A surface built largely from alanines and glycines poses an awkward chemical problem: it offers little to grip and few side chains to hydrogen-bond with. The site on this bacterial DUF1858 domain-containing protein was of that kind, a helix and adjoining loop with bulkier residues scattered among small ones. The binder was an antibody Fv. All structures and outcomes described here were predicted by computation, and none came from an experiment.

Target sequence: MTERINKDMIIADMLKIDAGIAAILMASGMHCIGCPSAQGESLSEAAMVHGLDADELVATVNDYLAKK

Starting design: VH: EVQLVQSGAEVKKPGESLKISCKGSGYDFTYYFVGWVRQMPGKGLEWMGMIFPLLSRTYYSEKFKVQVTISADKSISTAYLQWSSLKASDTAMYYCARLDVTRSLAMAYWGQGTLVTVSS VL: DIVMTQTPLSLSVTPGQPASISCRSSQSIPEDDILSSVHWYLQKPGQSPQLLIYEFSKRASGVPDRFSGSGSGTDFTLKISRVEAEDVGVYYCMQTSQGTLTFGQGTKVEIK

Here is the predicted structure of the unmutated complex.
Amino acid sequence: MTERINKDMIIADMLKIDAGIAAILMASGMHCIGCPSAQGESLSEAAMVHGLDADELVATVNDYLAKK
Amino acid sequence: EVQLVQSGAEVKKPGESLKISCKGSGYDFTYYFVGWVRQMPGKGLEWMGMIFPLLSRTYYSEKFKVQVTISADKSISTAYLQWSSLKASDTAMYYCARLDVTRSLAMAYWGQGTLVTVSS
Amino acid sequence: DIVMTQTPLSLSVTPGQPASISCRSSQSIPEDDILSSVHWYLQKPGQSPQLLIYEFSKRASGVPDRFSGSGSGTDFTLKISRVEAEDVGVYYCMQTSQGTLTFGQGTKVEIK
């Protein structure tokens, strides 16, 4: 399987790939996705702030993208 | 082309259970929140809760979180609103709507409504 | 929960005249969070609600430019520059923040 995103990717750049990523991040527990503090954060940094598992988020997002 | 089609009107008695449905079409159902809104006769709109079908993640208004169950069946693109025991005060119009998180959860698409009447 | 308070609750307008509806939140609504905003809906008689204004000031598709939204913090306003007969109905503001959504009470707009 080809990985479309990874945990080092900046949140702002991930959201440009597909709008559905934003919904997945919110539903996983990430509350501040598009705010200024998130613009320069990687997925792994944002996941740490929200107490989430970045590897699980990557897997969920890449599964979503693979089905598109 | 995006459509939300709700199940038909219901006439029920207090104490009965009920499950009403909202079928989404014209988009990928699993990746958008579906919300439920109550409108009691002659009253305003009240947000009840929402579900993200991909993850089965639910959010409830504090007022409604012990009164109803929100669920979805991804295989048939359908969201549900369910009561285990109806009360006369549950008489209302119930709308489903699709929410867009990239528009800050704006409800751009609405179902036609399901009228639920609960009376002895 | 954040309370949204609309004023007036009822408005009777001569055709062609402006109308203004106020919505006040019990707490400040952040502008720098994609999950937080204020939206406006119109419910015409006998119809489902329809999105009118989203994210404080953006018009939804097909909404005429006589409708405008503005405001920040705790105070938000919907303006109709020239009310037409088709604008009759109940207008609702709605906030999104703190993981919940809340409607105002509604403002009924009628033609006199």

Binder residues carry the label HC (heavy chain) or LC (light chain), and unlabelled residues belong to the target. Numbering runs sequentially along each chain.

## Step 1: LC D32S

The edit LC D32S, in CDR-L1, left the modelled interface about as good as before. The aspartate had rested against target Pro36, whereas serine only grazed Gly34, Pro36 and Gln39. Loosening that contact apparently cost little, and the starting design remained the running best.

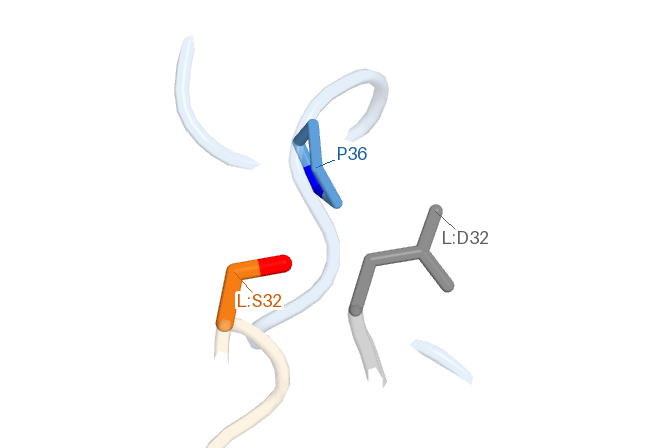
LC D32S beside target Pro36, with the old side chain in gray, the new one in orange and the target in blue. These views use one predicted model apiece and draw its polar contacts as dashes; the description keeps to bonds found in a majority of the models.

## Step 2: LC G99E

With LC G99E, in CDR-L3, the modelled interface improved, giving a new running best. Glycine had made no lasting contact. Glutamate lay against Met26 and hydrogen-bonded to His31, while a backbone hydrogen bond appeared between LC Ile34 and Gly34. Its short hydrocarbon stem and polar tip probably suited a spot where methionine and histidine sat together.

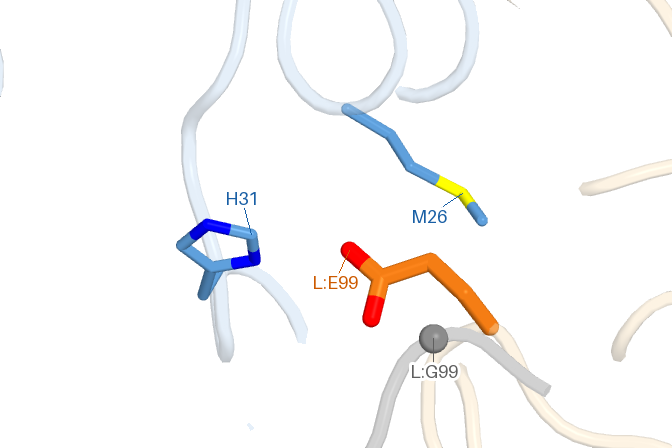
LC G99E with target Met26 and His31.

## Step 3: HC F52Y

HC F52Y, in CDR-H2, improved the modelled interface and was carried forward. Both rings covered Ala23, Ile24 and Ala27 on the helix, and HC Val101 traded its contact with Ala22 for one with Gly20. The added hydroxyl found no hydrogen-bonding partner on the target, so the contacts did not clearly explain the gain.

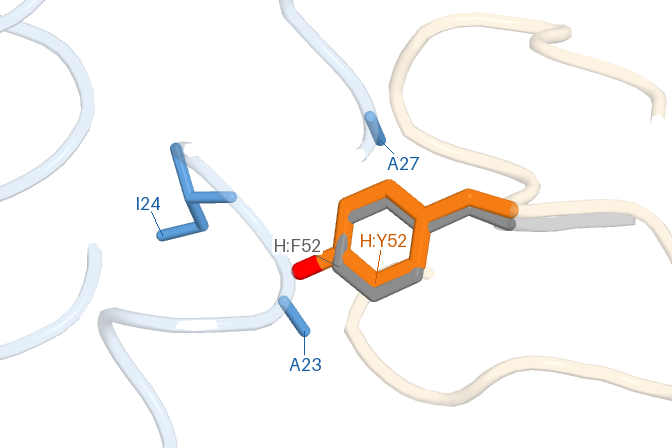
HC F52Y with target Ala23, Ile24 and Ala27.

## Step 4: HC F33W

The modelled interface deteriorated with HC F33W, in CDR-H1, and the edit was dropped. In the running best, phenylalanine sat on Ala23 and Met26. Tryptophan met Met26 and Ala27 instead, and HC Val101 lost touch with Gly20. The larger ring may have disturbed the fit along the helix.

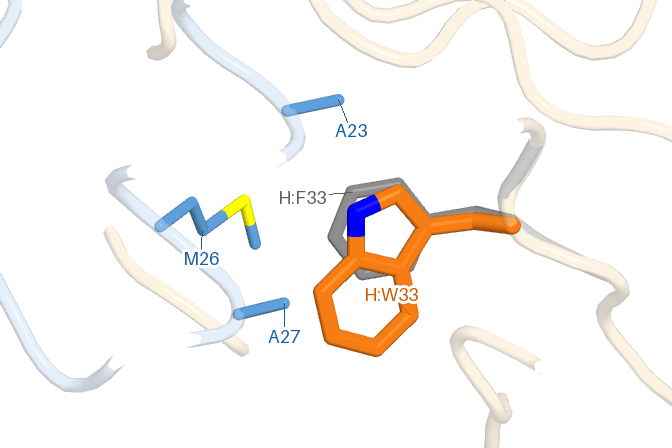
HC F33W with target Ala23, Met26 and Ala27.

## Step 5: LC I34P

LC I34P, in CDR-L1, was discarded because the modelled interface deteriorated. Isoleucine had both touched Gly34 and hydrogen-bonded to it, backbone to backbone. Proline lost the bond and scarcely reached the glycine, and LC Asp32 left Pro36, although LC Leu35 gained contact with Met26. Proline's missing amide hydrogen or its restricted backbone could have broken the pairing between the loops.

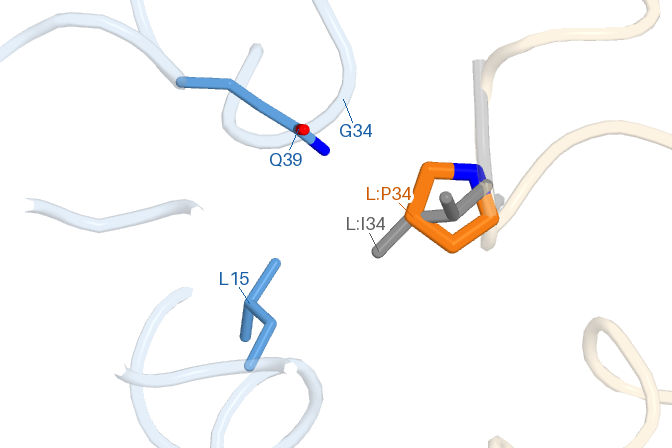
LC I34P with target Leu15, Gly34 and Gln39.

## Step 6: LC D32N

After LC D32N the modelled interface held steady, so the running best kept its aspartate. Asparagine, similar in shape but neutral, leaned on Pro36 as aspartate had. Together with the serine result, this suggested that the negative charge contributed little here.

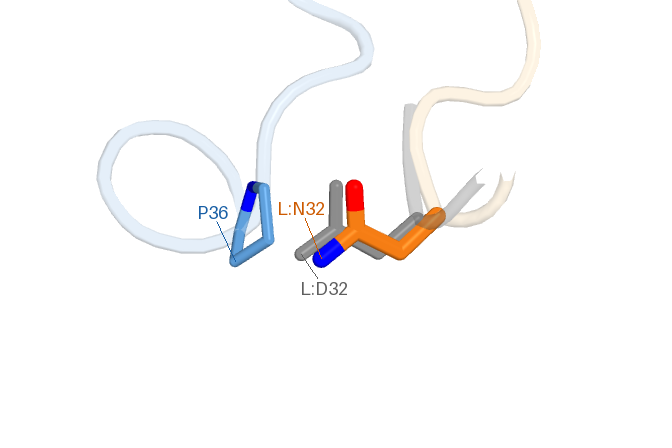
LC D32N beside target Pro36.

## Step 7: HC Y59F

HC Y59F, in CDR-H2, made no appreciable difference to the modelled interface and was not retained. Removing the hydroxyl removed a hydrogen bond to the Met26 backbone. The ring still lay on Met26 and now reached Ala27, while HC Val101 regained Ala22. Either the bond was worth little or the added packing offset its loss.

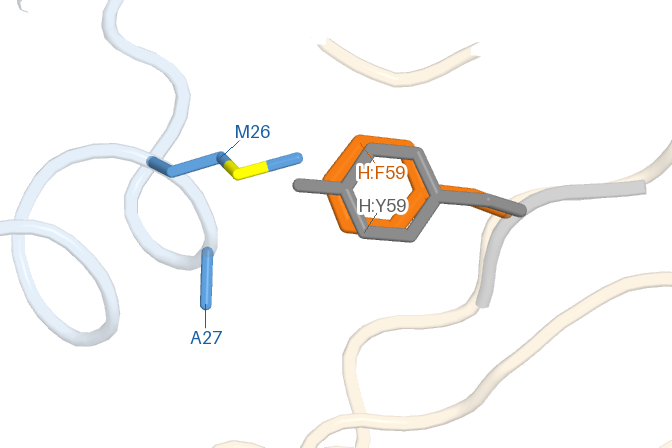
HC Y59F with target Met26 and Ala27.

## Step 8: LC L101Y

The modelled interface improved with LC L101Y, in CDR-L3, which joined the running best. Leucine had made no consistent contact, and tyrosine only brushed Met26. However, LC Leu35 now settled against Met26, and LC Glu99 against His31. The benefit may therefore have been indirect, with the ring helping to position other binder side chains.

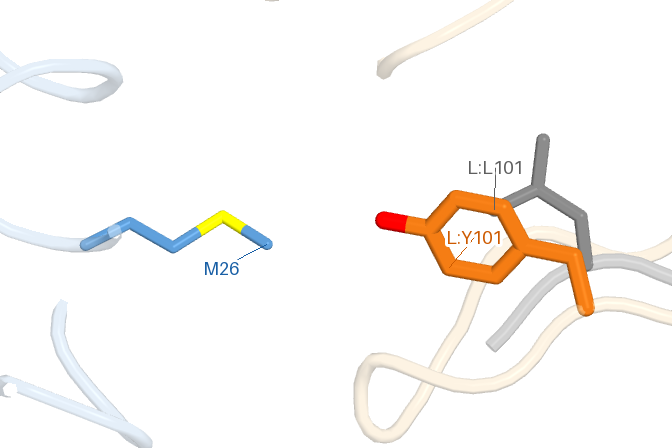
LC L101Y beside target Met26.

## Step 9: HC V101M

HC V101M, in CDR-H3, neither improved nor worsened the modelled interface, and valine stayed. Valine covered Gly20 and Ala23, whereas methionine stretched over Ala19, Ala22 and Ala23. The longer reach brought no net benefit, perhaps because such small residues offered little surface to bury.

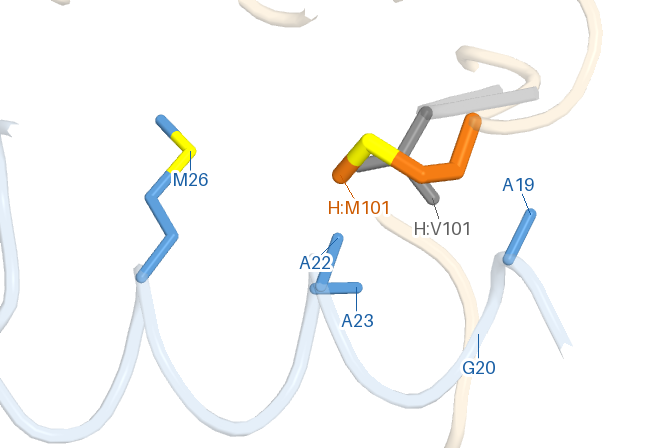
HC V101M with target Ala19, Gly20, Ala22, Ala23 and Met26.

## Step 10: HC F33K

With HC F33K the modelled interface deteriorated sharply, and the edit was rejected. The variant could not be placed reliably on the target, so its contacts were unknown. Phenylalanine had covered the nonpolar Ala23 and Met26, and a charged, flexible lysine was presumably a poor match for them.

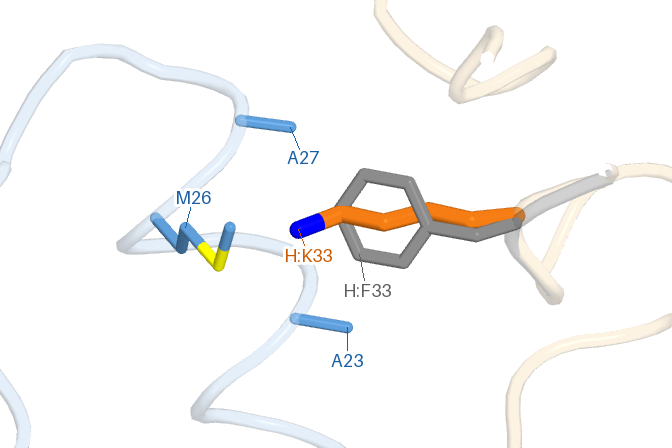
HC F33K, with the variant laid onto the earlier design's pose, beside target Ala23, Met26 and Ala27.

## Step 11: HC Y52Q

HC Y52Q caused a large deterioration of the modelled interface, leaving the running best as it was. Tyrosine had spanned Ala23, Ile24 and Ala27, but glutamine yielded no trustworthy binding arrangement. A plausible reading was that this nonpolar stretch of helix needed a broad ring, which a polar amide could not replace.

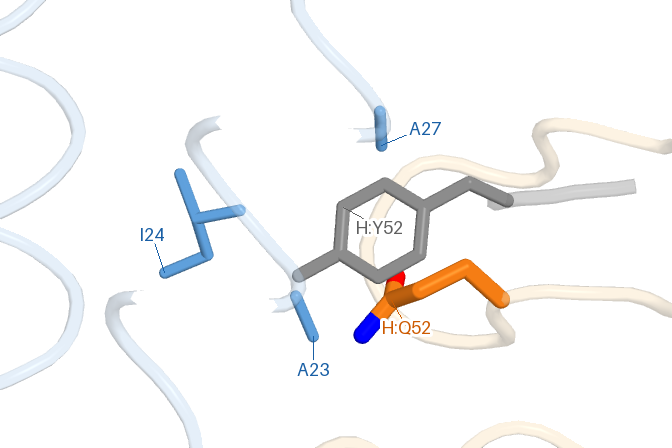
HC Y52Q with target Ala23, Ile24 and Ala27.

## Step 12: LC L35H

Following LC L35H, in CDR-L1, the modelled interface deteriorated, so leucine was kept. It had bridged Met26 on the helix and Ile33 and Gly34 in the loop, whereas histidine touched Ala22 and Ile33. LC Ile34 gained contact with Ile33 but lost its backbone bond to Gly34, LC Asp33 left Gly34, and LC Glu99 left Met26. The more polar ring seemed to unsettle the whole neighbourhood.

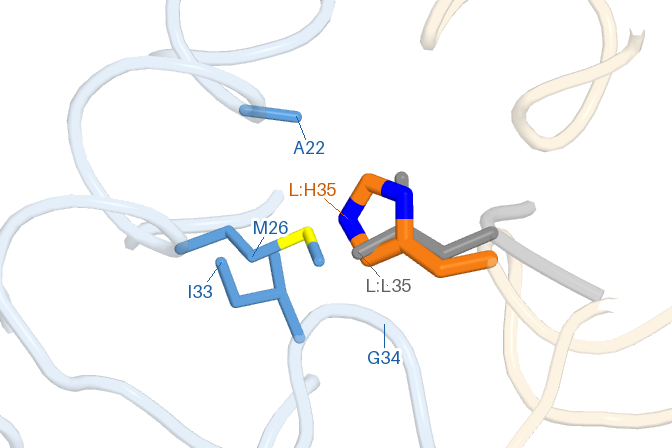
LC L35H with target Ala22, Met26, Ile33 and Gly34.

## Step 13: HC F33L

HC F33L made the modelled interface deteriorate and was set aside. Leucine preserved the contact with Met26 but lost Ala23. Since tryptophan and lysine had also fallen short, the position appeared to need phenylalanine's size and shape as well as its nonpolar character.

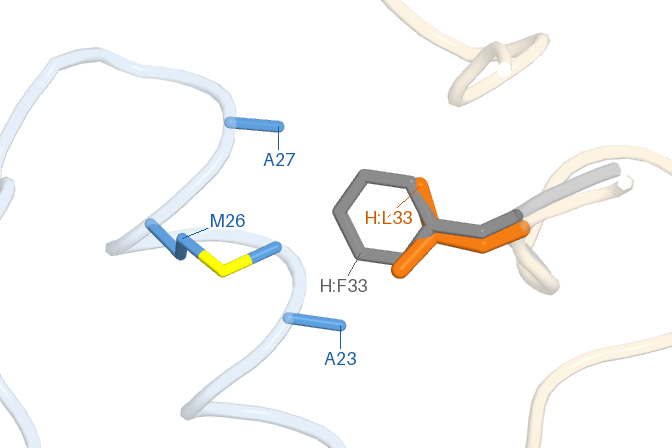
HC F33L with target Ala23, Met26 and Ala27.

## Step 14: HC V101Y

The modelled interface stayed about level with HC V101Y, which was not carried forward. Tyrosine kept valine's contacts with Gly20 and Ala23, added Ala19 and hydrogen-bonded to Tyr64. Meanwhile HC Thr102 lost Ala19, and LC Leu35 exchanged Gly34 for Ala22. Gains and losses may have cancelled, a reason to look beyond the edited residue.

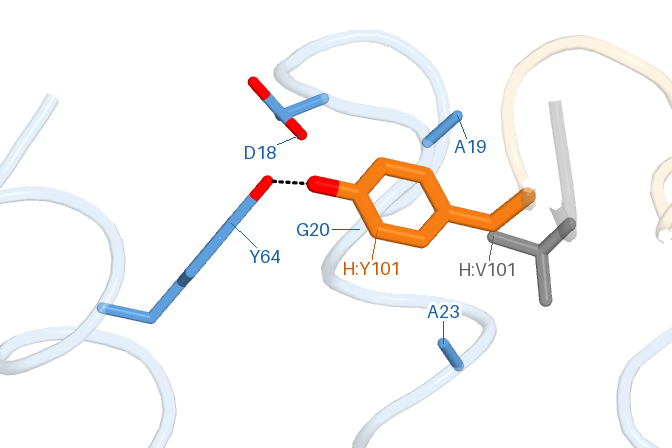
HC V101Y with target Asp18, Ala19, Gly20, Ala23 and Tyr64.

## Step 15: HC Y31D

With HC Y31D, in CDR-H1, the modelled interface deteriorated, and tyrosine remained. Its ring had lain against Ile24, Tyr64 and Lys67, and it had hydrogen-bonded to Lys67. Aspartate instead formed a salt bridge with the terminal Lys68, while HC Leu54 gained Ile24 and HC Leu55 lost Ser28. A charge pair at a probably exposed chain end did not seem to repay the lost aromatic packing.

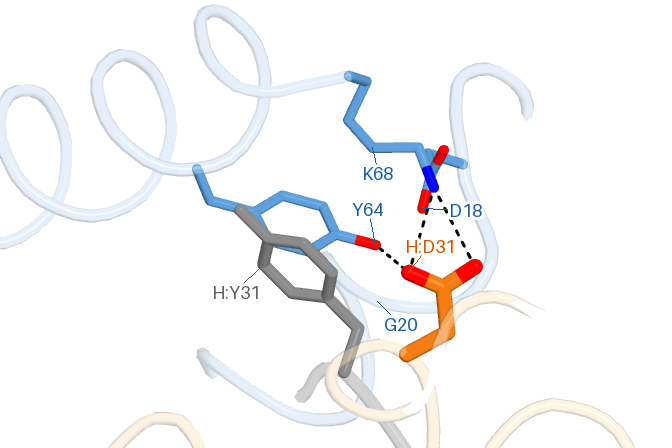
HC Y31D, with the old binder laid onto the new pose, beside target Asp18, Gly20, Tyr64 and Lys68.

## Step 16: HC L55A

HC L55A, in CDR-H2, was not kept, as the modelled interface deteriorated. Leucine had covered Ala27 and Ser28 at the end of the helix, whereas alanine hardly reached Ala27. Against such short target side chains, the binder probably had to supply the bulk.

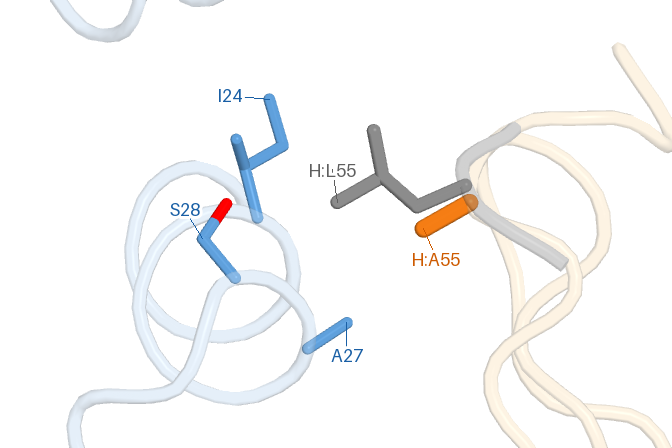
HC L55A with target Ile24, Ala27 and Ser28.

## The design and its target

The best design overall was LC G99E + HC F52Y + LC L101Y, and its confidently modelled interface was greatly improved over the start.

Final design: VH: EVQLVQSGAEVKKPGESLKISCKGSGYDFTYYFVGWVRQMPGKGLEWMGMIYPLLSRTYYSEKFKVQVTISADKSISTAYLQWSSLKASDTAMYYCARLDVTRSLAMAYWGQGTLVTVSS VL: DIVMTQTPLSLSVTPGQPASISCRSSQSIPEDDILSSVHWYLQKPGQSPQLLIYEFSKRASGVPDRFSGSGSGTDFTLKISRVEAEDVGVYYCMQTSQETYTFGQGTKVEIK

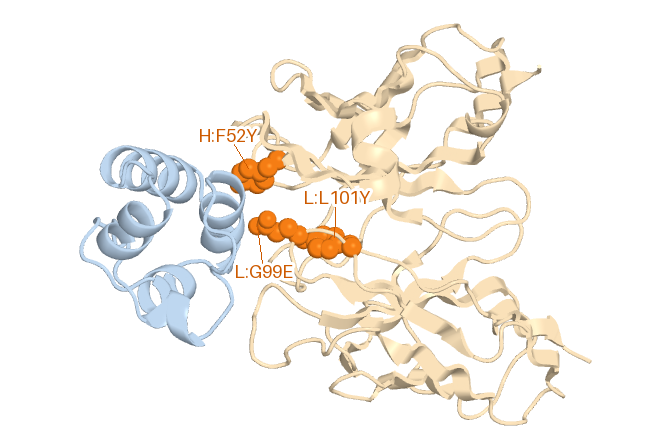
The whole final complex, with the target in pale blue, the binder in pale orange and the side chains that differ from the start as orange spheres.

The predictions favored well-fitted, largely nonpolar cover for the helix from Ala23 to Ser28: phenylalanine at HC 33, tyrosine at HC 52 and leucine at HC 55, with tyrosine at HC 31 reaching across to Tyr64 and Lys67. Toward the target loop, they favored leucine at LC 35, a backbone at LC 34 able to pair with Gly34, glutamate at LC 99 facing His31, and tyrosine at LC 101, probably as support. LC 32, HC 59 and HC 101 tolerated the replacements tried, without benefit.

They disfavored charged or strongly polar replacements at the packing positions, a larger or smaller side chain at HC 33, shortening HC 55, and proline at LC 34. New polar contacts were predicted to help where they added to the existing packing, and to bring no gain where they displaced it.